# Mutating a nanobody against an LXG domain-containing protein

The target was an LXG domain-containing protein from Secundilactobacillus, possibly a single domain of it. The binding site lay mostly on helices, drawing on stretches near both ends of the chain.

Target sequence: MKPNNMASYLPVLTQIIENTDKTGGEMNADFEQLRQAIDQDQVAGLGTETLTTIKATFQKGTDTYTQNLNQLQQASVPVRILGKHKQLVSAYRNYAEACQAMVNAIDPEQQTVDVEAFDTSEHEQENMMEKVTNAAQRIMATVM

Starting nanobody (VHH): EVQLVESGGGLVQAGGSLRLSCVASGIIFSSNLMAWYRQPPGNERDWVATILAKFPYYADSVKGRFTVSRDNAKNTLYLQMNSLEPEDTATYYCWDKEHNIWGQGTLVTVSS

Predicted complex (target, then binder):
Amino acid sequence: MKPNNMASYLPVLTQIIENTDKTGGEMNADFEQLRQAIDQDQVAGLGTETLTTIKATFQKGTDTYTQNLNQLQQASVPVRILGKHKQLVSAYRNYAEACQAMVNAIDPEQQTVDVEAFDTSEHEQENMMEKVTNAAQRIMATVM
Amino acid sequence: EVQLVESGGGLVQAGGSLRLSCVASGIIFSSNLMAWYRQPPGNERDWVATILAKFPYYADSVKGRFTVSRDNAKNTLYLQMNSLEPEDTATYYCWDKEHNIWGQGTLVTVSS
């Protein structure tokens, strides 16, 4: 374990990664239900109440990711990892924005999903989470 | 009180494999950050791998050869070590960040 300024940074990184994983897990059932309905062209069959609930679940998760981004932006960052931290912040911001785009693709009142926007947001989430993981790896290799 | 106990070390020929275990007692072994370190003879303790939630992280020297994982039901952290090299010879320690505790270590010797 590196010097004290690194020790104060590690709890922030740890909390962000743990919370991101937990939040994704909490949305997984609703995501699978909606994904299946999209793939079967049965989104309207879910109904307004179900789509409203799914959208709310995704919005809650996205709000948590936005809070995590704010914590990363406010963190005290050792000079040795400043560049790596900026890469983490940038990747995490893009991840949170992709998550919001997925929420915005769901229209419970019309009982529709913008499938192109939803699929694009899903791919972007995957790409950005890979970048988050890679940035976290580079930080871990420095602070551990 | 929390304790970590490593096991699975031993003597192995280069190119061989070992699986190390680290059993935790006195805690619920969940999403906490846990890590493997190693101390080669006469050298400082070096980071090997970390698991944080479901996400593993590796030192460059072991990436692609070692796999860290955990089984929360068994309160056990694992390190699968493949394609072992003599340079992997070290005492391996597990570490729990939340309690800042170390195990006693398990010796791995890789012979050429």

All structures and effects on binding were computed, not measured. Residues are numbered sequentially along each chain rather than by an antibody scheme. Every mutation was in the nanobody, and each variant was built from and compared with the best design so far.

## 1. L52V and K54R

In CDR2, L52 lay against target T14 and I17, and K54 formed a salt bridge with target D21. Predicted affinity rose, and both mutations were carried forward. V52 also reached target E18, R54 kept the salt bridge, and binder Y57 gained contact with target I17. The smaller valine may have let the loop settle closer, though neither mutation was tested alone.

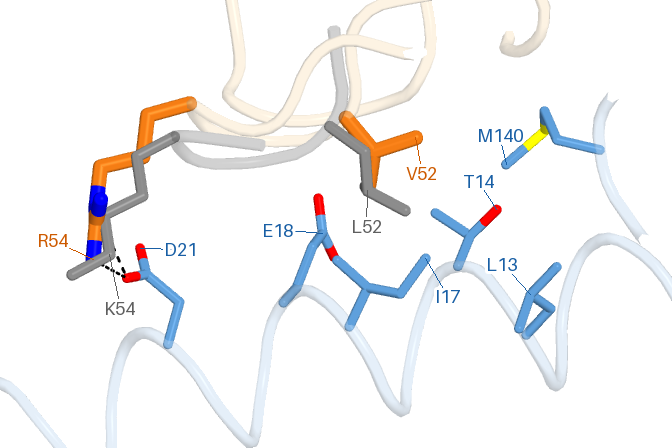
L52V and K54R near target T14, I17, E18 and D21, with old side chains gray, new ones orange and target residues blue. Throughout, dashed lines are the polar contacts of just the one model drawn; some don't hold up in repeat predictions, and the text doesn't count them.

## 2. F55P

F55 in CDR2 rested on target I17 and D21. With proline there, predicted affinity fell sharply, and the nanobody could not be placed reliably. Proline probably removed useful packing and may also have distorted the loop.

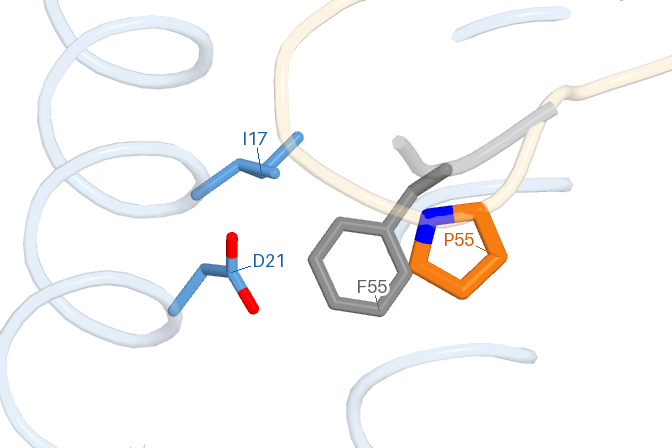
F55P overlaid on the earlier design's pose, beside target I17 and D21.

## 3. L33I and K97E

L33 in CDR1 and K97 in CDR3 both touched target L10. The pair lowered predicted affinity. I33 shifted to target T14 and binder T50 gained target M144, but E97 made no lasting contact. Uncovering L10 may have been the cost, although the charge reversal could also have mattered.

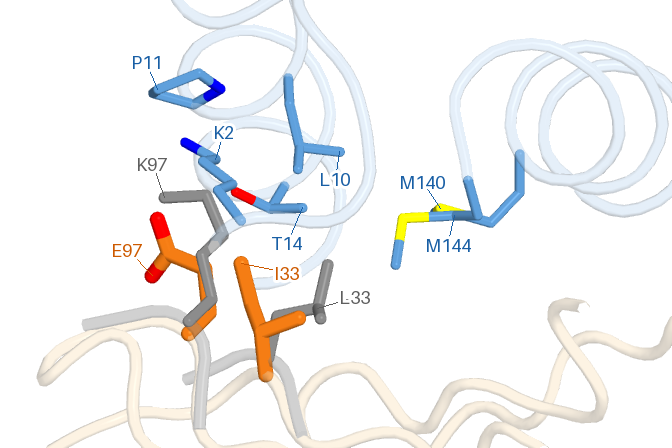
L33I and K97E near target L10, P11, T14 and M144.

## 4. Y57F

Y57 in CDR2 sat among target I17, A136, Q137 and M140. Removing its hydroxyl raised predicted affinity, and the mutation was kept. F57 touched the same residues, while binder K97 gained target P11. This largely nonpolar patch probably suited a ring with no polar group to bury.

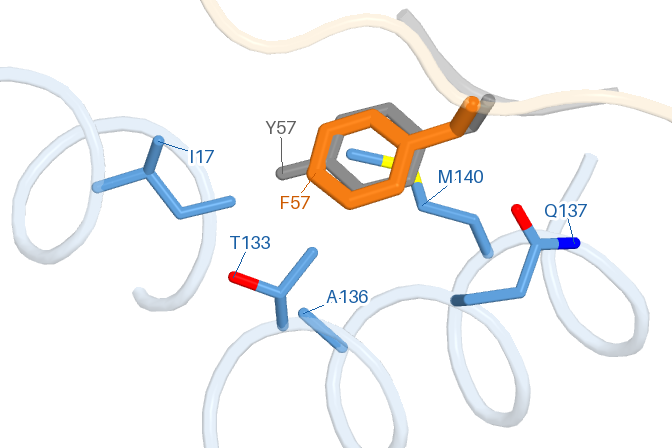
Y57F among target I17, A136, Q137 and M140.

## 5. F57Q

F57 bridged target I17 and the helix bearing A136, Q137 and M140. Predicted affinity fell steeply with glutamine, and no dependable binding pose emerged. A flexible, polar side chain presumably could not replace the ring's broad hydrophobic surface.

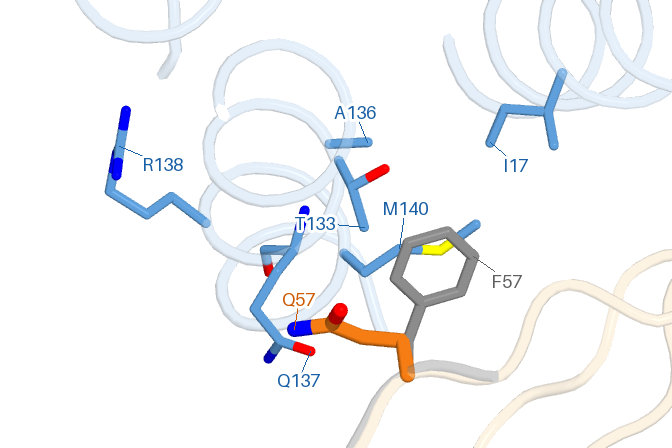
F57Q overlaid on the earlier design's pose, near target I17, A136, Q137 and M140.

## 6. I28P

I28 in CDR1 had no consistent contact with the target. Predicted affinity stayed about level, and the mutation was not kept. P28 also stayed clear of the target, which probably explained the tolerance.

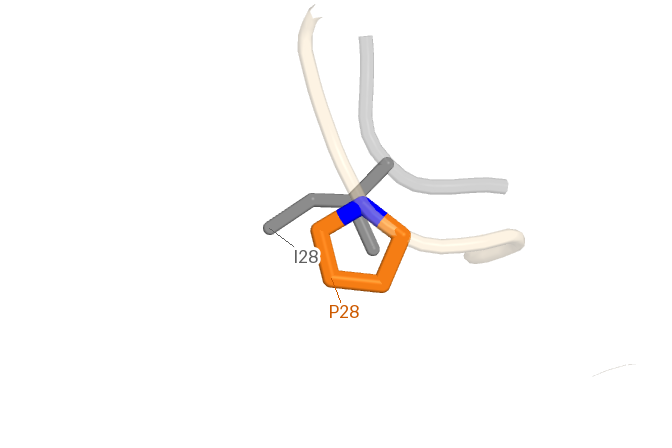
I28P, with no target residue near enough to be drawn.

## 7. S31T, K97H and N100D

K97 lay against target L10 and P11, while S31 in CDR1 and N100 in CDR3 had no regular partners. Predicted affinity hardly moved, so the variant was set aside. H97 retained both contacts, T31 grazed target E18, and D100 remained unengaged. Binder Y37 and W95 lost their contacts with target M1, suggesting that these mattered little.

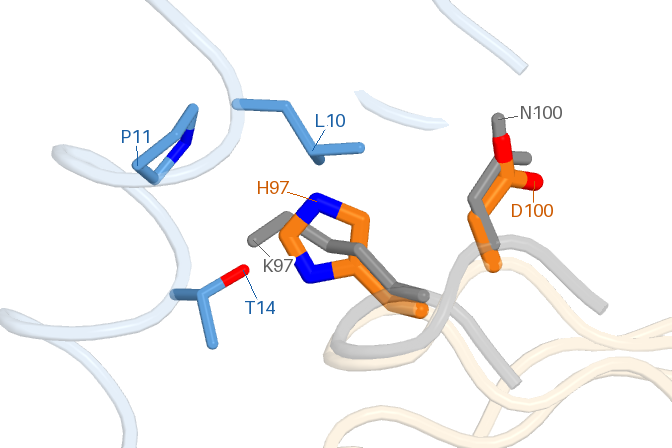
K97H and N100D, with target L10, P11 and T14.

## 8. N32Y, L33I and F55N

N32 in CDR1 touched target T14, L33 touched target L10, and F55 covered target I17 and D21. A large fall in predicted affinity followed. Y32 moved to target E18, I33 moved to T14, and N55 kept only I17. Binder Y37 and T50 also lost contacts. Losing the ring at 55 was a plausible cause, given variant 2, but it was not isolated here.

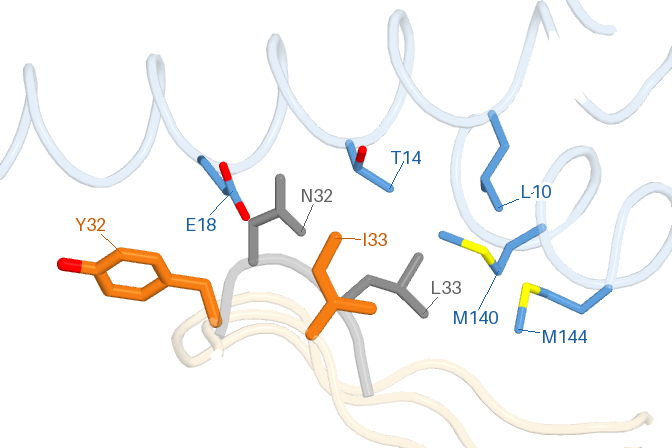
L33I and N32Y near target L10, T14 and E18.

## 9. S31T

S31 made no persistent contact with the target. Threonine left predicted affinity essentially unchanged and was not adopted at this step. T31 only brushed target E18, probably too lightly to matter, and binder K97 lost target P11.

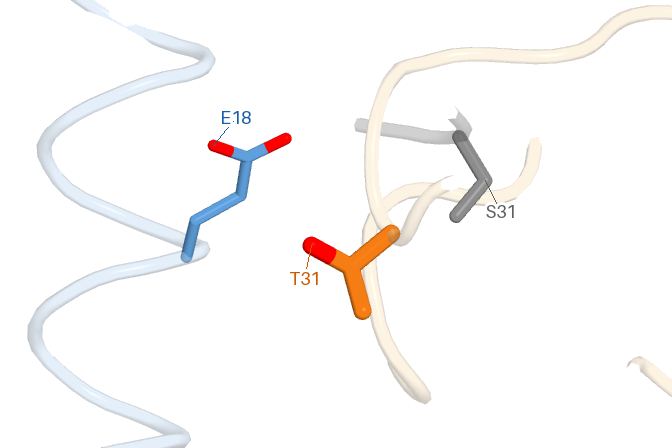
S31T beside target E18.

## 10. R54D, F55L and F57Y

R54 paired with target D21, F55 lay on target I17 and D21, and F57 filled the patch around target M140. Predicted affinity fell markedly. L55 and Y57 kept the same partners, but D54 lost the salt bridge and binder A53 came off D21. Repulsion between the aspartates was a likely contributor, alongside the restored hydroxyl at 57.

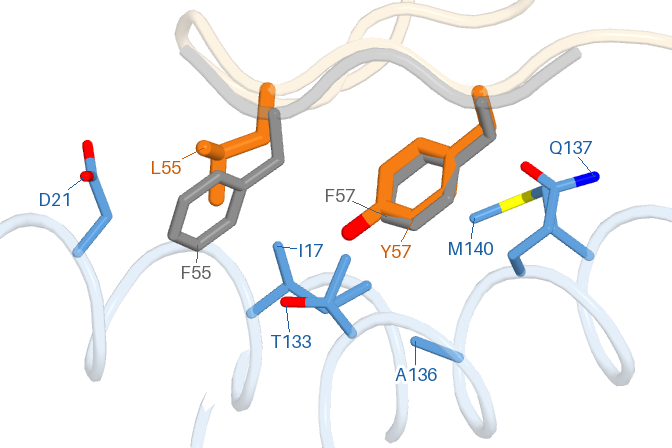
F57Y and F55L near target I17, D21, Q137 and M140.

## 11. N32V, F57I and Y58E

N32 touched target T14, F57 contacted target I17, A136, Q137 and M140, and Y58 made a backbone hydrogen bond to Q137. Together the mutations caused a steep fall in predicted affinity. I57 no longer reached I17 or A136, E58 merely skimmed Q137, and V32 moved to target E18. Gains elsewhere, including a hydrogen bond from binder K63 to target N134, did not compensate. Isoleucine may have underfilled the ring's space, though the other mutations could have shared the blame.

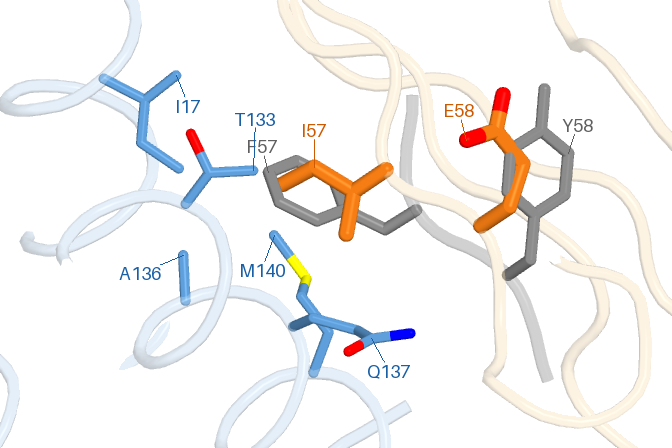
F57I and Y58E near target I17, A136, Q137 and M140.

## 12. Y58F

Y58 in CDR2 held target Q137 through a backbone hydrogen bond. Predicted affinity held steady, and tyrosine was retained. F58 made the same bond, which evidently did not need the hydroxyl.

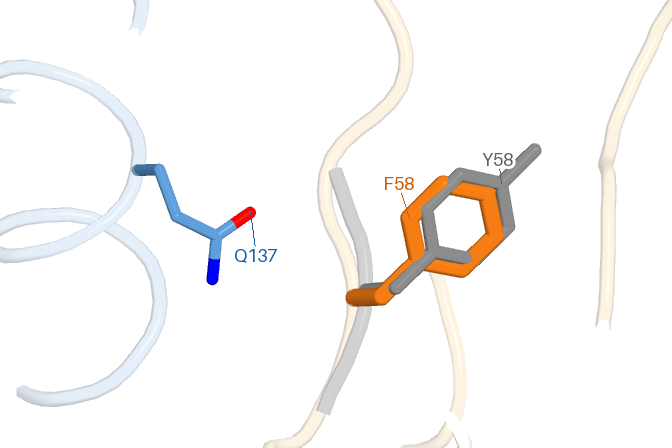
Y58F beside target Q137.

## 13. L33S and Y58T

L33 rested on target L10, and Y58 bonded to target Q137. There was little change in predicted affinity, and neither mutation was kept. T58 preserved the backbone bond, while S33 traded L10 for hydrogen bonds to target E18. Binder F55 gained target M129 and T133, but binder Y37 and W47 lost contacts, so gains and losses may have cancelled.

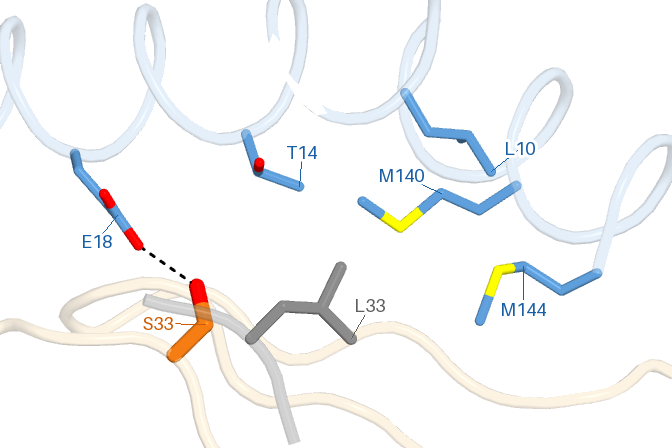
L33S near target L10, T14 and E18.

## 14. S31T, N32T and W95I

S31 had no stable partner, N32 touched target T14, and W95 in CDR3 lay against target M1 and M144. Predicted affinity rose, making this the best design so far. T31 grazed target E18, and neither T32 nor I95 made lasting contact. Binder T50 and K97 gained M144 as binder Y37 lost it, and binder V52 reached E18. The interface may have resettled, but the contacts did not clearly explain the rise.

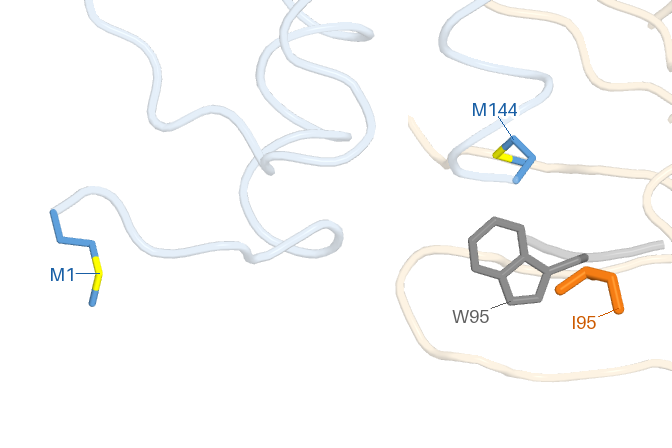
W95I near target M1 and M144.

## 15. L33M, F57Y and Y58R

L33 now touched target L10 and T14, F57 occupied its patch between target I17 and M140, and Y58 bonded to target Q137. This variant's predicted affinity fell a long way. Yet Y57 and R58 kept the earlier contacts, and M33 added target M140 and M144. The contacts did not account for the fall, although variant 4 suggested that the hydroxyl at 57 contributed.

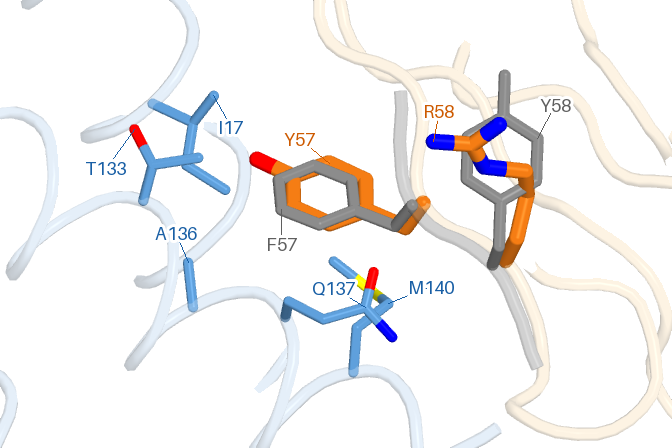
F57Y and Y58R near target I17, A136, Q137 and M140.

## 16. T32G, I95W and E98K

None of T32, I95 and E98 engaged the target consistently. Predicted affinity remained about the same, and the variant was not kept. G32 and binder T31 hydrogen-bonded to target E18, W95 regained target M144, and K98 stayed free. Binder L33, T50 and V52 lost contacts, perhaps offsetting those gains. Tryptophan's return without a net cost cautioned against crediting W95I alone for variant 14.

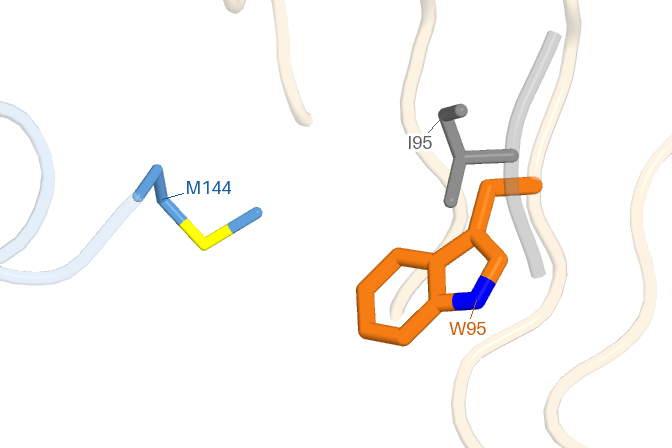
I95W beside target M144.

## The final design

Variant 14 was the best overall, carrying S31T, N32T, L52V, K54R, Y57F and W95I. Its predicted affinity was far above that of the starting nanobody, and its interface was modelled with confidence.

Final sequence: EVQLVESGGGLVQAGGSLRLSCVASGIIFSTTLMAWYRQPPGNERDWVATIVARFPFYADSVKGRFTVSRDNAKNTLYLQMNSLEPEDTATYYCIDKEHNIWGQGTLVTVSS

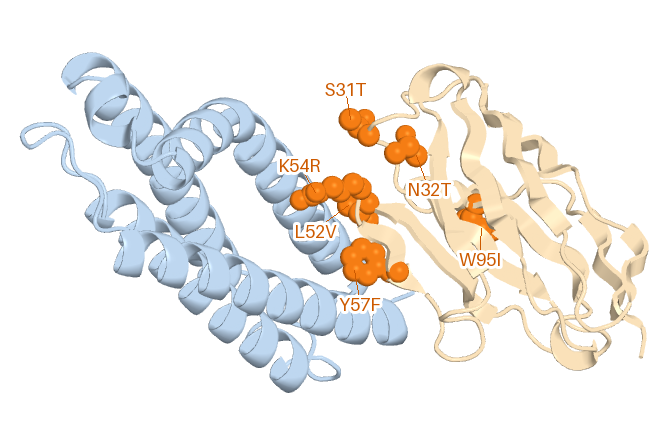
The whole final complex, with the target pale blue, the nanobody pale orange and side chains that differ from the start as orange spheres.

## What this target wants from a binder

The predictions favored an interface carried by CDR2. The clearest preference was phenylalanine at binder position 57, between target I17, A136, Q137 and M140. The best designs also had phenylalanine at 55 over target I17 and D21, a positive side chain at 54 paired with D21, and a small hydrophobic one at 52. Around this core, binder W47 and T50 covered the area of target M140 and M144, and binder L33 and K97 covered target L10.

Binder position 58 bonded through its backbone and accepted phenylalanine or threonine, while 28 and 31 tolerated the mutations tried. The predictions disfavored proline at 55 and glutamine or tyrosine at 57. Less certainly, since these came with other mutations, they disfavored acidic residues at 54, 58 or 97, isoleucine at 33 or 57, and other nonaromatic residues at 55. Extra contacts alone did not reliably raise predicted affinity.